# A nanobody against a cytidine deaminase

The target was a cytidine deaminase from Natronoarchaeaceae, or possibly one domain of it: MNELIELAREARESSYAPYSEYHVGAALETSDGTIFTGCNIENANYSNSVHAEELALSEAVREGYRTFDRIAVSSSELDGVTPCGMCRQSLAEFCPEDLEILCDDGDSVSTYTLGELIPNTIHRGMLE

The starting nanobody was: QVQLQESGGGLVQAGGSLRLSCAASGNISGVKMTGWYRQAPGKEREFVAGITRTGIAFYADSVKGRFTISRDNAKNTVYLQMNSLKPEDTAVYYCAVASIIAIYNPERYDYWGQGTQVTVSS

Backbone model:
């Protein structure tokens, strides 16, 4: 089993998802091998909900990390969940197009790059 | 504060086995990661293996398949079983603990043991 996926699975156990019962965990690996995890935190005002990927990324950025190699995402449904579009954009702010995204299919792992999942995205170089 | 005591090092013939132990004492409630690093003379300290409090294990490519890390929570001890030892494995082996999950960054480990010598002769 991929170790980063195992960490993502563990992280989803901390999820707060009373409205959907859809628990998501994420494990984000920095270039120096430090791992930050996150889980979804739902809000009754659904739009204020925080995704697992965003939580992991926010913690890493707060700790001063800016370079990342891989992120794993796992849902309680083991359904190969990929990051949502907003999370892809959040990742794109800090991560190169070749960031590996590992998605938990249960018995297997589906792998993408960030560039595959959000091609031609707006990035900070466009706003200069 | 956390104190770490390594044991189990020694001299062994190539192809042989050793089992290292890292016993932790003190305020260990915040420890999330225990790692083994090694340092040969004139080289930088390198990651060997690590294990989270919940038992998820990580290995350097050079030792994968030969070394096994495990933990005994009742004894607050982490073990490194080293099989099929090679002369290249000769080093001082250090255990270390961190309050985050850190694999390759020794600067993120908060407490280190004094080290135990492993010597593999041909």
């Amino acid at each position: 089993m991929n170790e980063l996926i195992e960490l993502a699975r563990e992280a989803r156990e901390s999820s707060y998802a009373p409205y959907s019962e859809y628990h998501v965990g994420a494990a984000l690996e920095t270039s120096d091998g430090t791992i930050f995890t996150g889980c979804n935190i739902e809000n009754a005002n659904y739009s204020n909900s925080v995704h697992a990927e965003e939580l992991a990324l926010s913690e890493a950025v707060r700790e001063g990390y800016r370079t990342f190699d891989r992120i794993a995402v796992s849902s309680s449904e083991l359904d190969g969940v990929t990051p949502c579009g907003m999370c892809r954009q959040s990742l794109a702010e800090f991560c190169p197009e070749d960031l590996e995204i590992l998605c938990d299919d249960g018995d297997s792992v589906s792998t993408y790059t960030l560039g595959e999942l959000i091609p031609n995205t707006i990035h900070r170089g466009m706003l200069e | 504060q956390v104190q770490l005591q390594e044991s189990g090092g020694g001299l062994v013939q190539a192809g042989g086995s050793l089992r290292l132990s890292c016993a932790a004492s003190g305020n260990i409630s915040g420890v999330k990661m225990t790692g083994w690093y090694r340092q040969a003379p004139g080289k930088e300290r390198e990651f060997v293996a690590g294990i989270t409090r919940t038992g998820i294990a990580f290995y350097a490519d050079s030792v994968k398949g030969r070394f096994t890390i495990s933990r005994d929570n009742a004894k607050n001890t982490v073990y490194l079983q080293m099989n099929s030892l090679k002369p290249e494995d000769t080093a001082v082996y250090y255990c270390a603990v961190a309050s985050i999950i850190a694999i390759y960054n020794p600067e993120r480990y908060d407490y280190w043991g004094q080290g135990t010598q492993v010597t593999v002769s041909s």

The site comprised a target helix bearing Glu3, Glu6, Leu7 and Glu10, a strand from Gly33 to Thr37, and the loop residues Asp32 and Tyr65. The nanobody's CDR2 loop faced the helix, and its CDR3 followed the strand. Residues are numbered sequentially along each chain, not by an antibody scheme. All structures and binding outcomes were estimated by computation, and none was measured.

## The helix face

Round 1 made the substitution Phe58Tyr in CDR2, where the phenylalanine lay against the target's Glu3 and Leu7. With it in place, the nanobody was predicted to bind far worse than the starting design, which was kept. No reliable bound arrangement emerged. Tyrosine adds only a hydroxyl, which suggests little room for a polar group here.

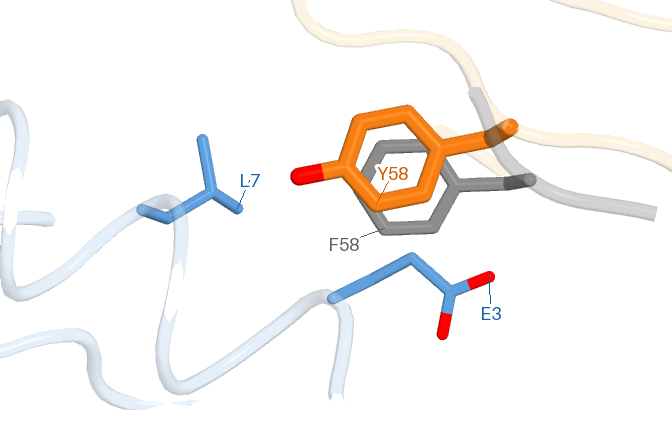
Phe58Tyr beside the target's Glu3 and Leu7, with the old side chain gray, the new one orange and target residues blue. The close-ups each come from a single predicted structure, whose polar contacts are dashed; the text goes by what most predictions agree on, which may be fewer bonds.

Round 2 combined Phe58Leu with Ile103Asp and Tyr104Ile. Phe58 met the helix, Ile103 touched the target's Gly33 and Ile35, and Tyr104 rested on its Asp32 and Gly33. The modelled complex was far less stable, and the changes were dropped. Its geometry was uncertain. A smaller residue at 58 or a negative charge near an acidic surface could each have been responsible.

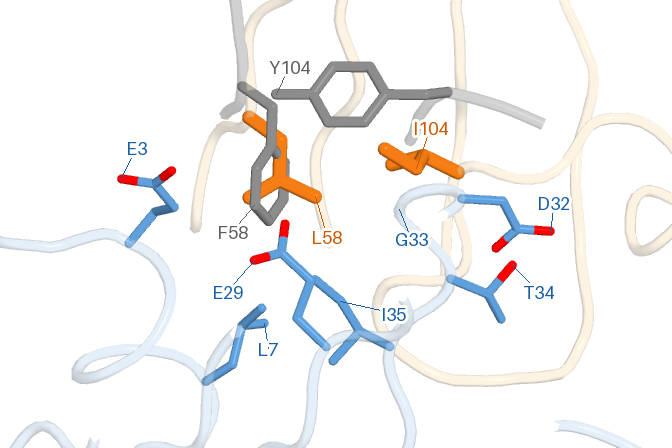
Phe58Leu and Tyr104Ile with the target's Glu3, Leu7 and Asp32 to Ile35.

## CDR3 along the strand

Round 3 tested Tyr104Arg alone, removing the ring that lay on the target's Asp32 and Gly33. The nanobody appeared in the model to bind more tightly, and this became the best design so far. Arg104 formed a salt bridge with the target's Glu29, while Ile100 gained contact with target Phe36 and Asn105 a hydrogen bond to target Thr34. A positive charge probably suited this acidic corner.

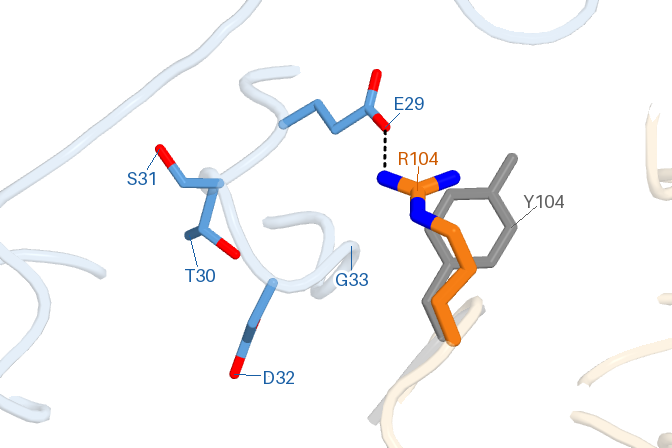
Tyr104Arg near the target's Glu29 to Gly33.

Round 4 introduced Ile100Leu, Ile103Leu and Arg104Tyr. The outgoing residues touched, respectively, the target's Thr34 and Phe36, its Gly33 and Ile35, and its Glu29. Predicted binding was about the same as for the best design so far, which stayed. Leu100 kept both contacts, and Leu103 still met Ile35 and the Gly33 backbone. Tyr104 gave up the salt bridge, so either that bridge was dispensable or the leucines compensated.

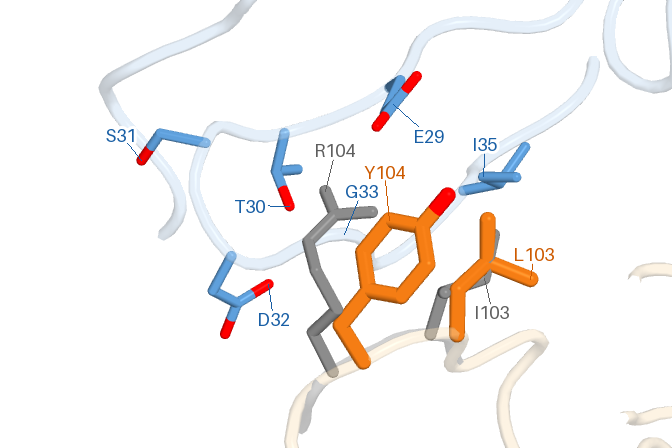
Ile103Leu and Arg104Tyr with the target's Glu29 to Gly33 and Ile35.

Round 5 tried Ile100Phe, where isoleucine covered the target's Thr34 and Phe36. The computed complex was about equally stable, and the substitution was not adopted. The ring kept Phe36 but exchanged Thr34 for the target's Glu63. Several large hydrophobic side chains seemed able to fill this position.

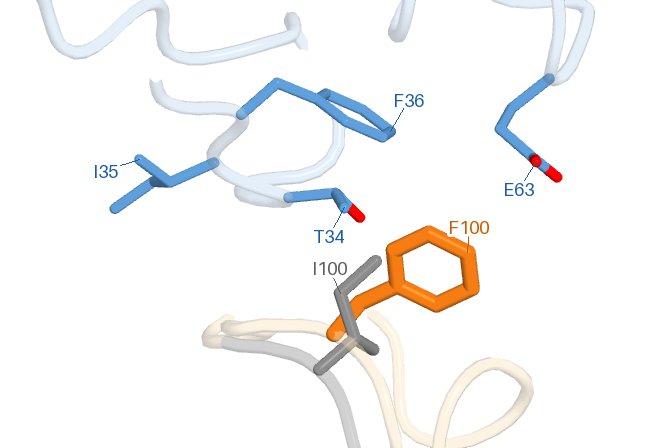
Ile100Phe beside the target's Thr34, Phe36 and Glu63.

## Between helix and strand

Round 6 brought together Phe58Gly, Ile101Val and Arg104Lys. Phe58 and Ile101 both touched the target's Leu7 and Ile35, Phe58 also reached its Glu3, and Arg104 paired with its Glu29. The variant was expected to bind far less tightly and was discarded. It could not be placed with confidence. Stripping carbon from the hydrophobic centre was a likely cause, although the lysine's part could not be separated.

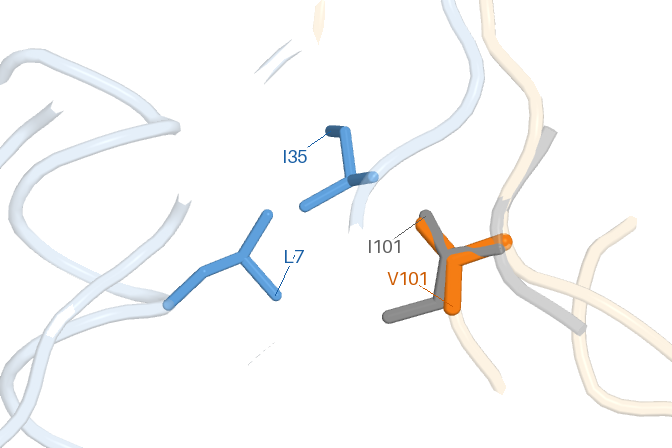
Ile101Val beside the target's Leu7 and Ile35.

Round 7 made Ile56Leu, Ile101Met and Ile103Phe. These isoleucines lay, in order, against the target's Glu6 and Leu7, its Leu7 and Ile35, and its Gly33 and Ile35. Binding was predicted to be far worse, so all three isoleucines stayed. No dependable complex was found. Every replacement was hydrophobic, so shape probably mattered as well as greasiness.

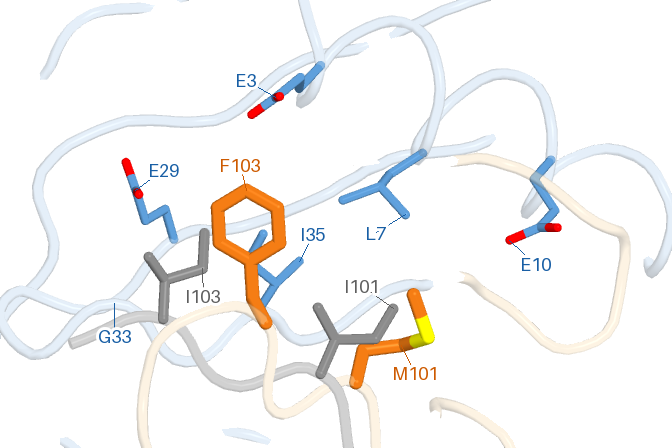
Ile101Met and Ile103Phe with the target's Leu7, Gly33 and Ile35.

Round 8 combined Ile56Lys, Ile101Val and Ala102Leu. Ile56 and Ile101 both leaned on the target's Leu7, whereas Ala102 only grazed its Gly33 and Thr34. The modelled complex was far less stable, and the set was dropped. The nanobody had no well-defined position. A charge beside Leu7, a shorter residue at 101 or crowding against the strand might explain this.

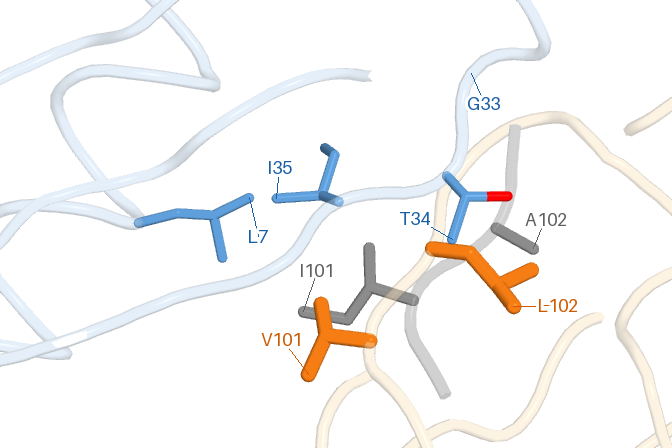
Ile101Val and Ala102Leu with the target's Leu7 and Gly33 to Ile35.

Round 9 introduced Ile28Thr, Ile100Phe and Ile103Thr. Ile28, in CDR1, had no lasting contact with the target, Ile100 touched its Thr34 and Phe36, and Ile103 met its Gly33 and Ile35. Tighter binding was predicted, and all three entered the best design so far.

Phe100 covered Thr34 and Phe36, and Thr103 formed a hydrogen bond to Thr34. CDR3 also shifted by one residue along the strand: the backbone bond to Ile35 passed from Ile101 to Ala102, and that to Gly33 from position 103 to Arg104. This new register may have fitted better. Ile100Phe alone had made little difference, but no single substitution could be credited.

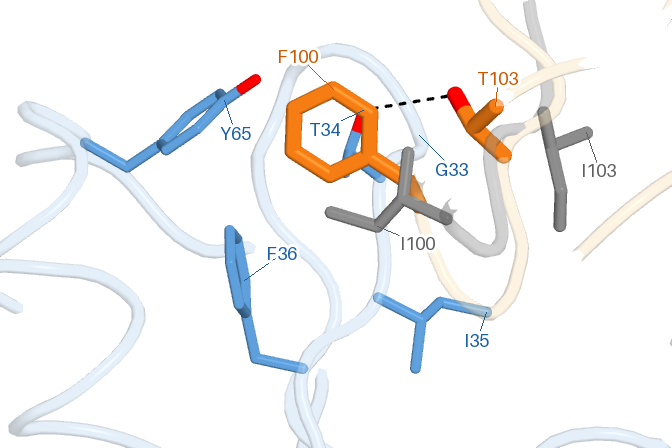
Ile100Phe and Ile103Thr with the target's Gly33 to Phe36 and Tyr65.

Round 10 tested Thr54Asn, Ile56Lys and Ile101Gln. Thr54 was hydrogen-bonded to the target's Glu10, Ile56 touched its Glu6, Leu7 and Glu10, and Ile101 now rested on its Thr37. The nanobody was predicted to bind far worse, and none was kept. The model offered no trustworthy placement. Despite the nearby glutamates, lysine may have been a poor substitute for nonpolar packing, though it was never tested alone.

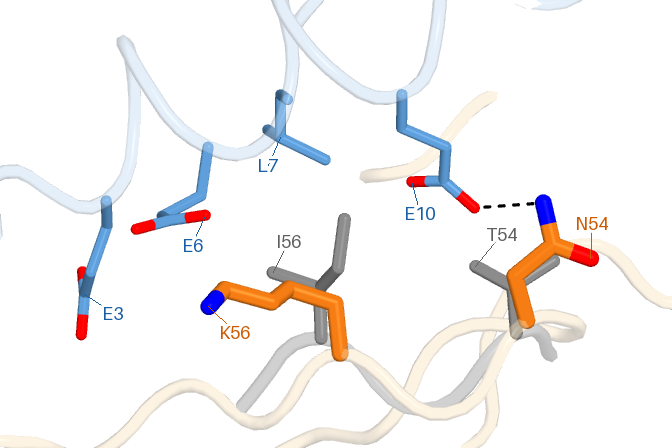
Ile56Lys and Thr54Asn against the target's Glu3, Glu6, Leu7 and Glu10.

## CDR1 and the strand contacts

Round 11 made Val31Thr in CDR1, at a residue with no persistent target contact. The computed complex was more stable, and this became the best design so far. Thr31 made no persistent contact either, so the contacts did not explain the gain.

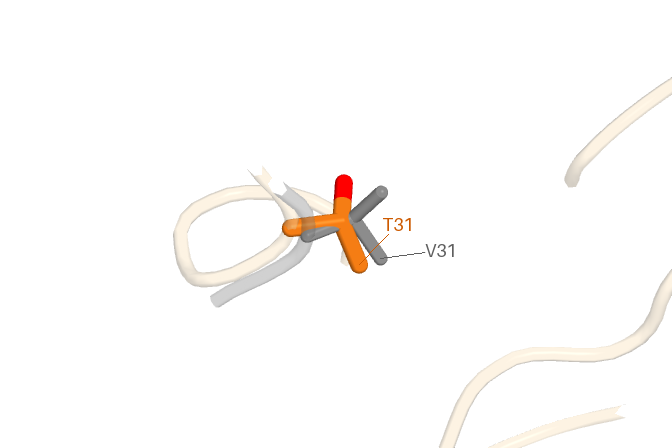
Val31Thr, with no target residue close enough to be drawn.

Round 12 tried Phe100Thr, removing the ring from the target's Thr34 and Phe36. The nanobody appeared in the model to bind less tightly, so Phe100 stayed. Threonine only brushed Thr34, and the backbone bond to the target's Ile35 slipped back to Ile101. Unlike isoleucine, leucine or phenylalanine, it was probably too small and polar to cover Phe36.

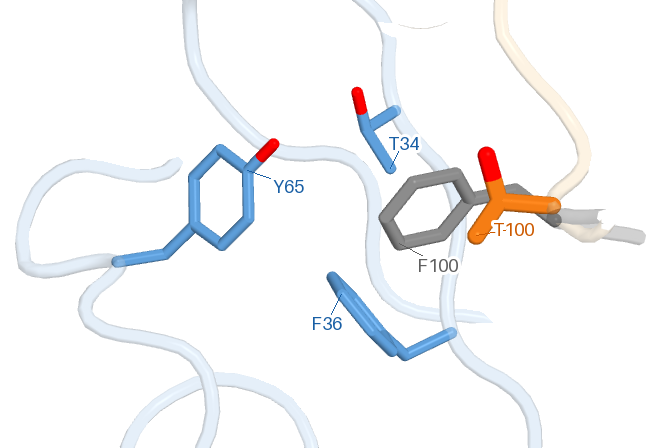
Phe100Thr beside the target's Thr34, Phe36 and Tyr65.

Round 13 combined Ala102Gln, Thr103Leu and Arg108Gln. Ala102 held the target's Ile35, Thr103 bonded to its Thr34, and Arg108 made a salt bridge with its Asp32 and a hydrogen bond to its Tyr65. Predicted binding was far worse, and the changes were discarded. Gln108 scarcely reached its partners, CDR3 returned to its earlier register, and Phe58 lost contact with Ile35. Leucine at 103 had been tolerated in round 4, so the lost charge or added bulk at 102 seemed likelier causes.

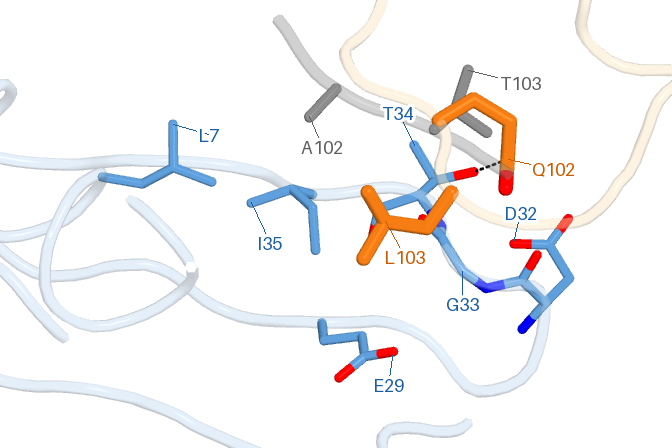
Ala102Gln and Thr103Leu with the target's Leu7, Glu29 and Asp32 to Ile35.

Round 14 made Gly30Ser, at a CDR1 position without regular target contact. The modelled complex was about equally stable, and glycine was retained. Serine also stayed clear of the target, consistent with its lack of effect.

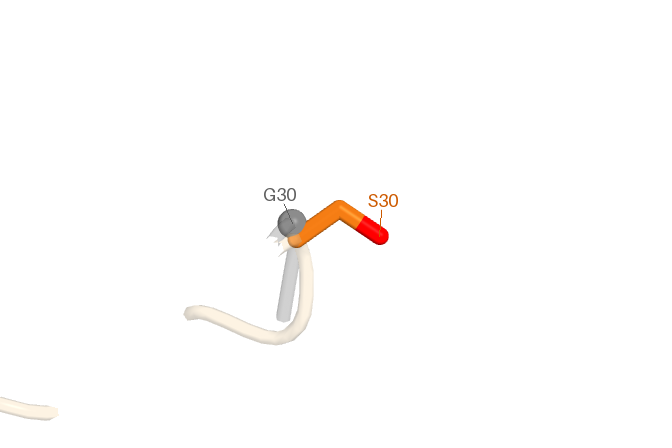
Gly30Ser, with no target residue near enough to be shown.

## Polar contacts at the edges

Round 15 tested Thr54Ser, where threonine both touched and hydrogen-bonded to the target's Glu10. The nanobody was expected to bind about as tightly, and Thr54 stayed. Serine kept the bond but lost the packing, suggesting that the methyl group added little.

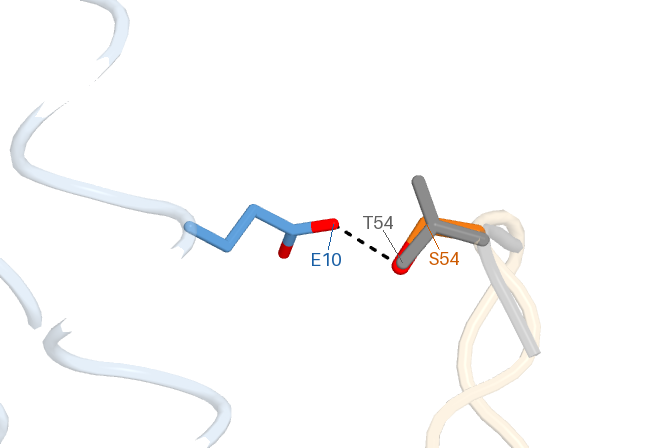
Thr54Ser beside the target's Glu10.

Round 16 made Thr103His, replacing the residue bonded to the target's Thr34. Predicted binding was about the same, so threonine was retained. Histidine bonded instead to the target's Glu29 and, through its backbone, to Gly33, while Ile101 regained Ile35. The new bonds may have offset those lost, so the shifted register did not appear essential.

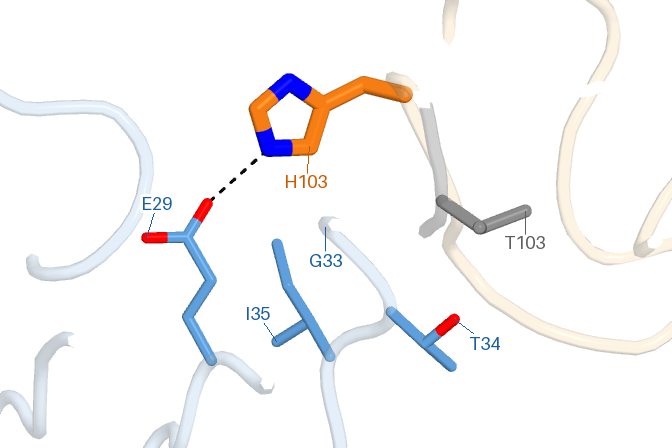
Thr103His with the target's Glu29 and Gly33 to Ile35.

## What the target asks of a binder

The best design overall came from round 11 and carried Ile28Thr, Val31Thr, Ile100Phe, Ile103Thr and Tyr104Arg: QVQLQESGGGLVQAGGSLRLSCAASGNTSGTKMTGWYRQAPGKEREFVAGITRTGIAFYADSVKGRFTISRDNAKNTVYLQMNSLKPEDTAVYYCAVASFIATRNPERYDYWGQGTQVTVSS

It was predicted to bind far better than the starting nanobody, although its modelled interface was only moderately confident.

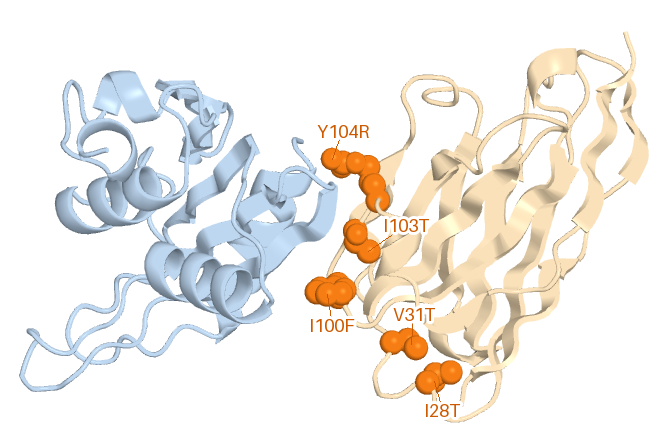
The whole final complex, with the target pale blue, the nanobody pale orange and side chains that differ from the start as orange spheres.

The predictions favored a hydrophobic centre, with the nanobody's Ile56, Phe58 and Ile101 around the target's Leu7 and a large nonpolar residue at 100 against target Phe36. Along the strand they favored backbone bonds to the target's Gly33 and Ile35, with a small residue at nanobody position 102. Position 103 was more permissive, accepting threonine or histidine equally.

At the acidic rim, the models favored a hydroxyl at nanobody position 54 for target Glu10, and Asn105 and Arg108 for target Asp32. Arginine also suited position 104, although its salt bridge to Glu29 did not persist in the final model. Threonine was favored at nanobody position 31 for reasons the contacts did not reveal.

The clearest things to avoid were tyrosine at 58 and a small polar residue at 100. Changes at 56, 101, 102 and 108 also accompanied large predicted losses, but only in combinations, so their individual costs remained uncertain.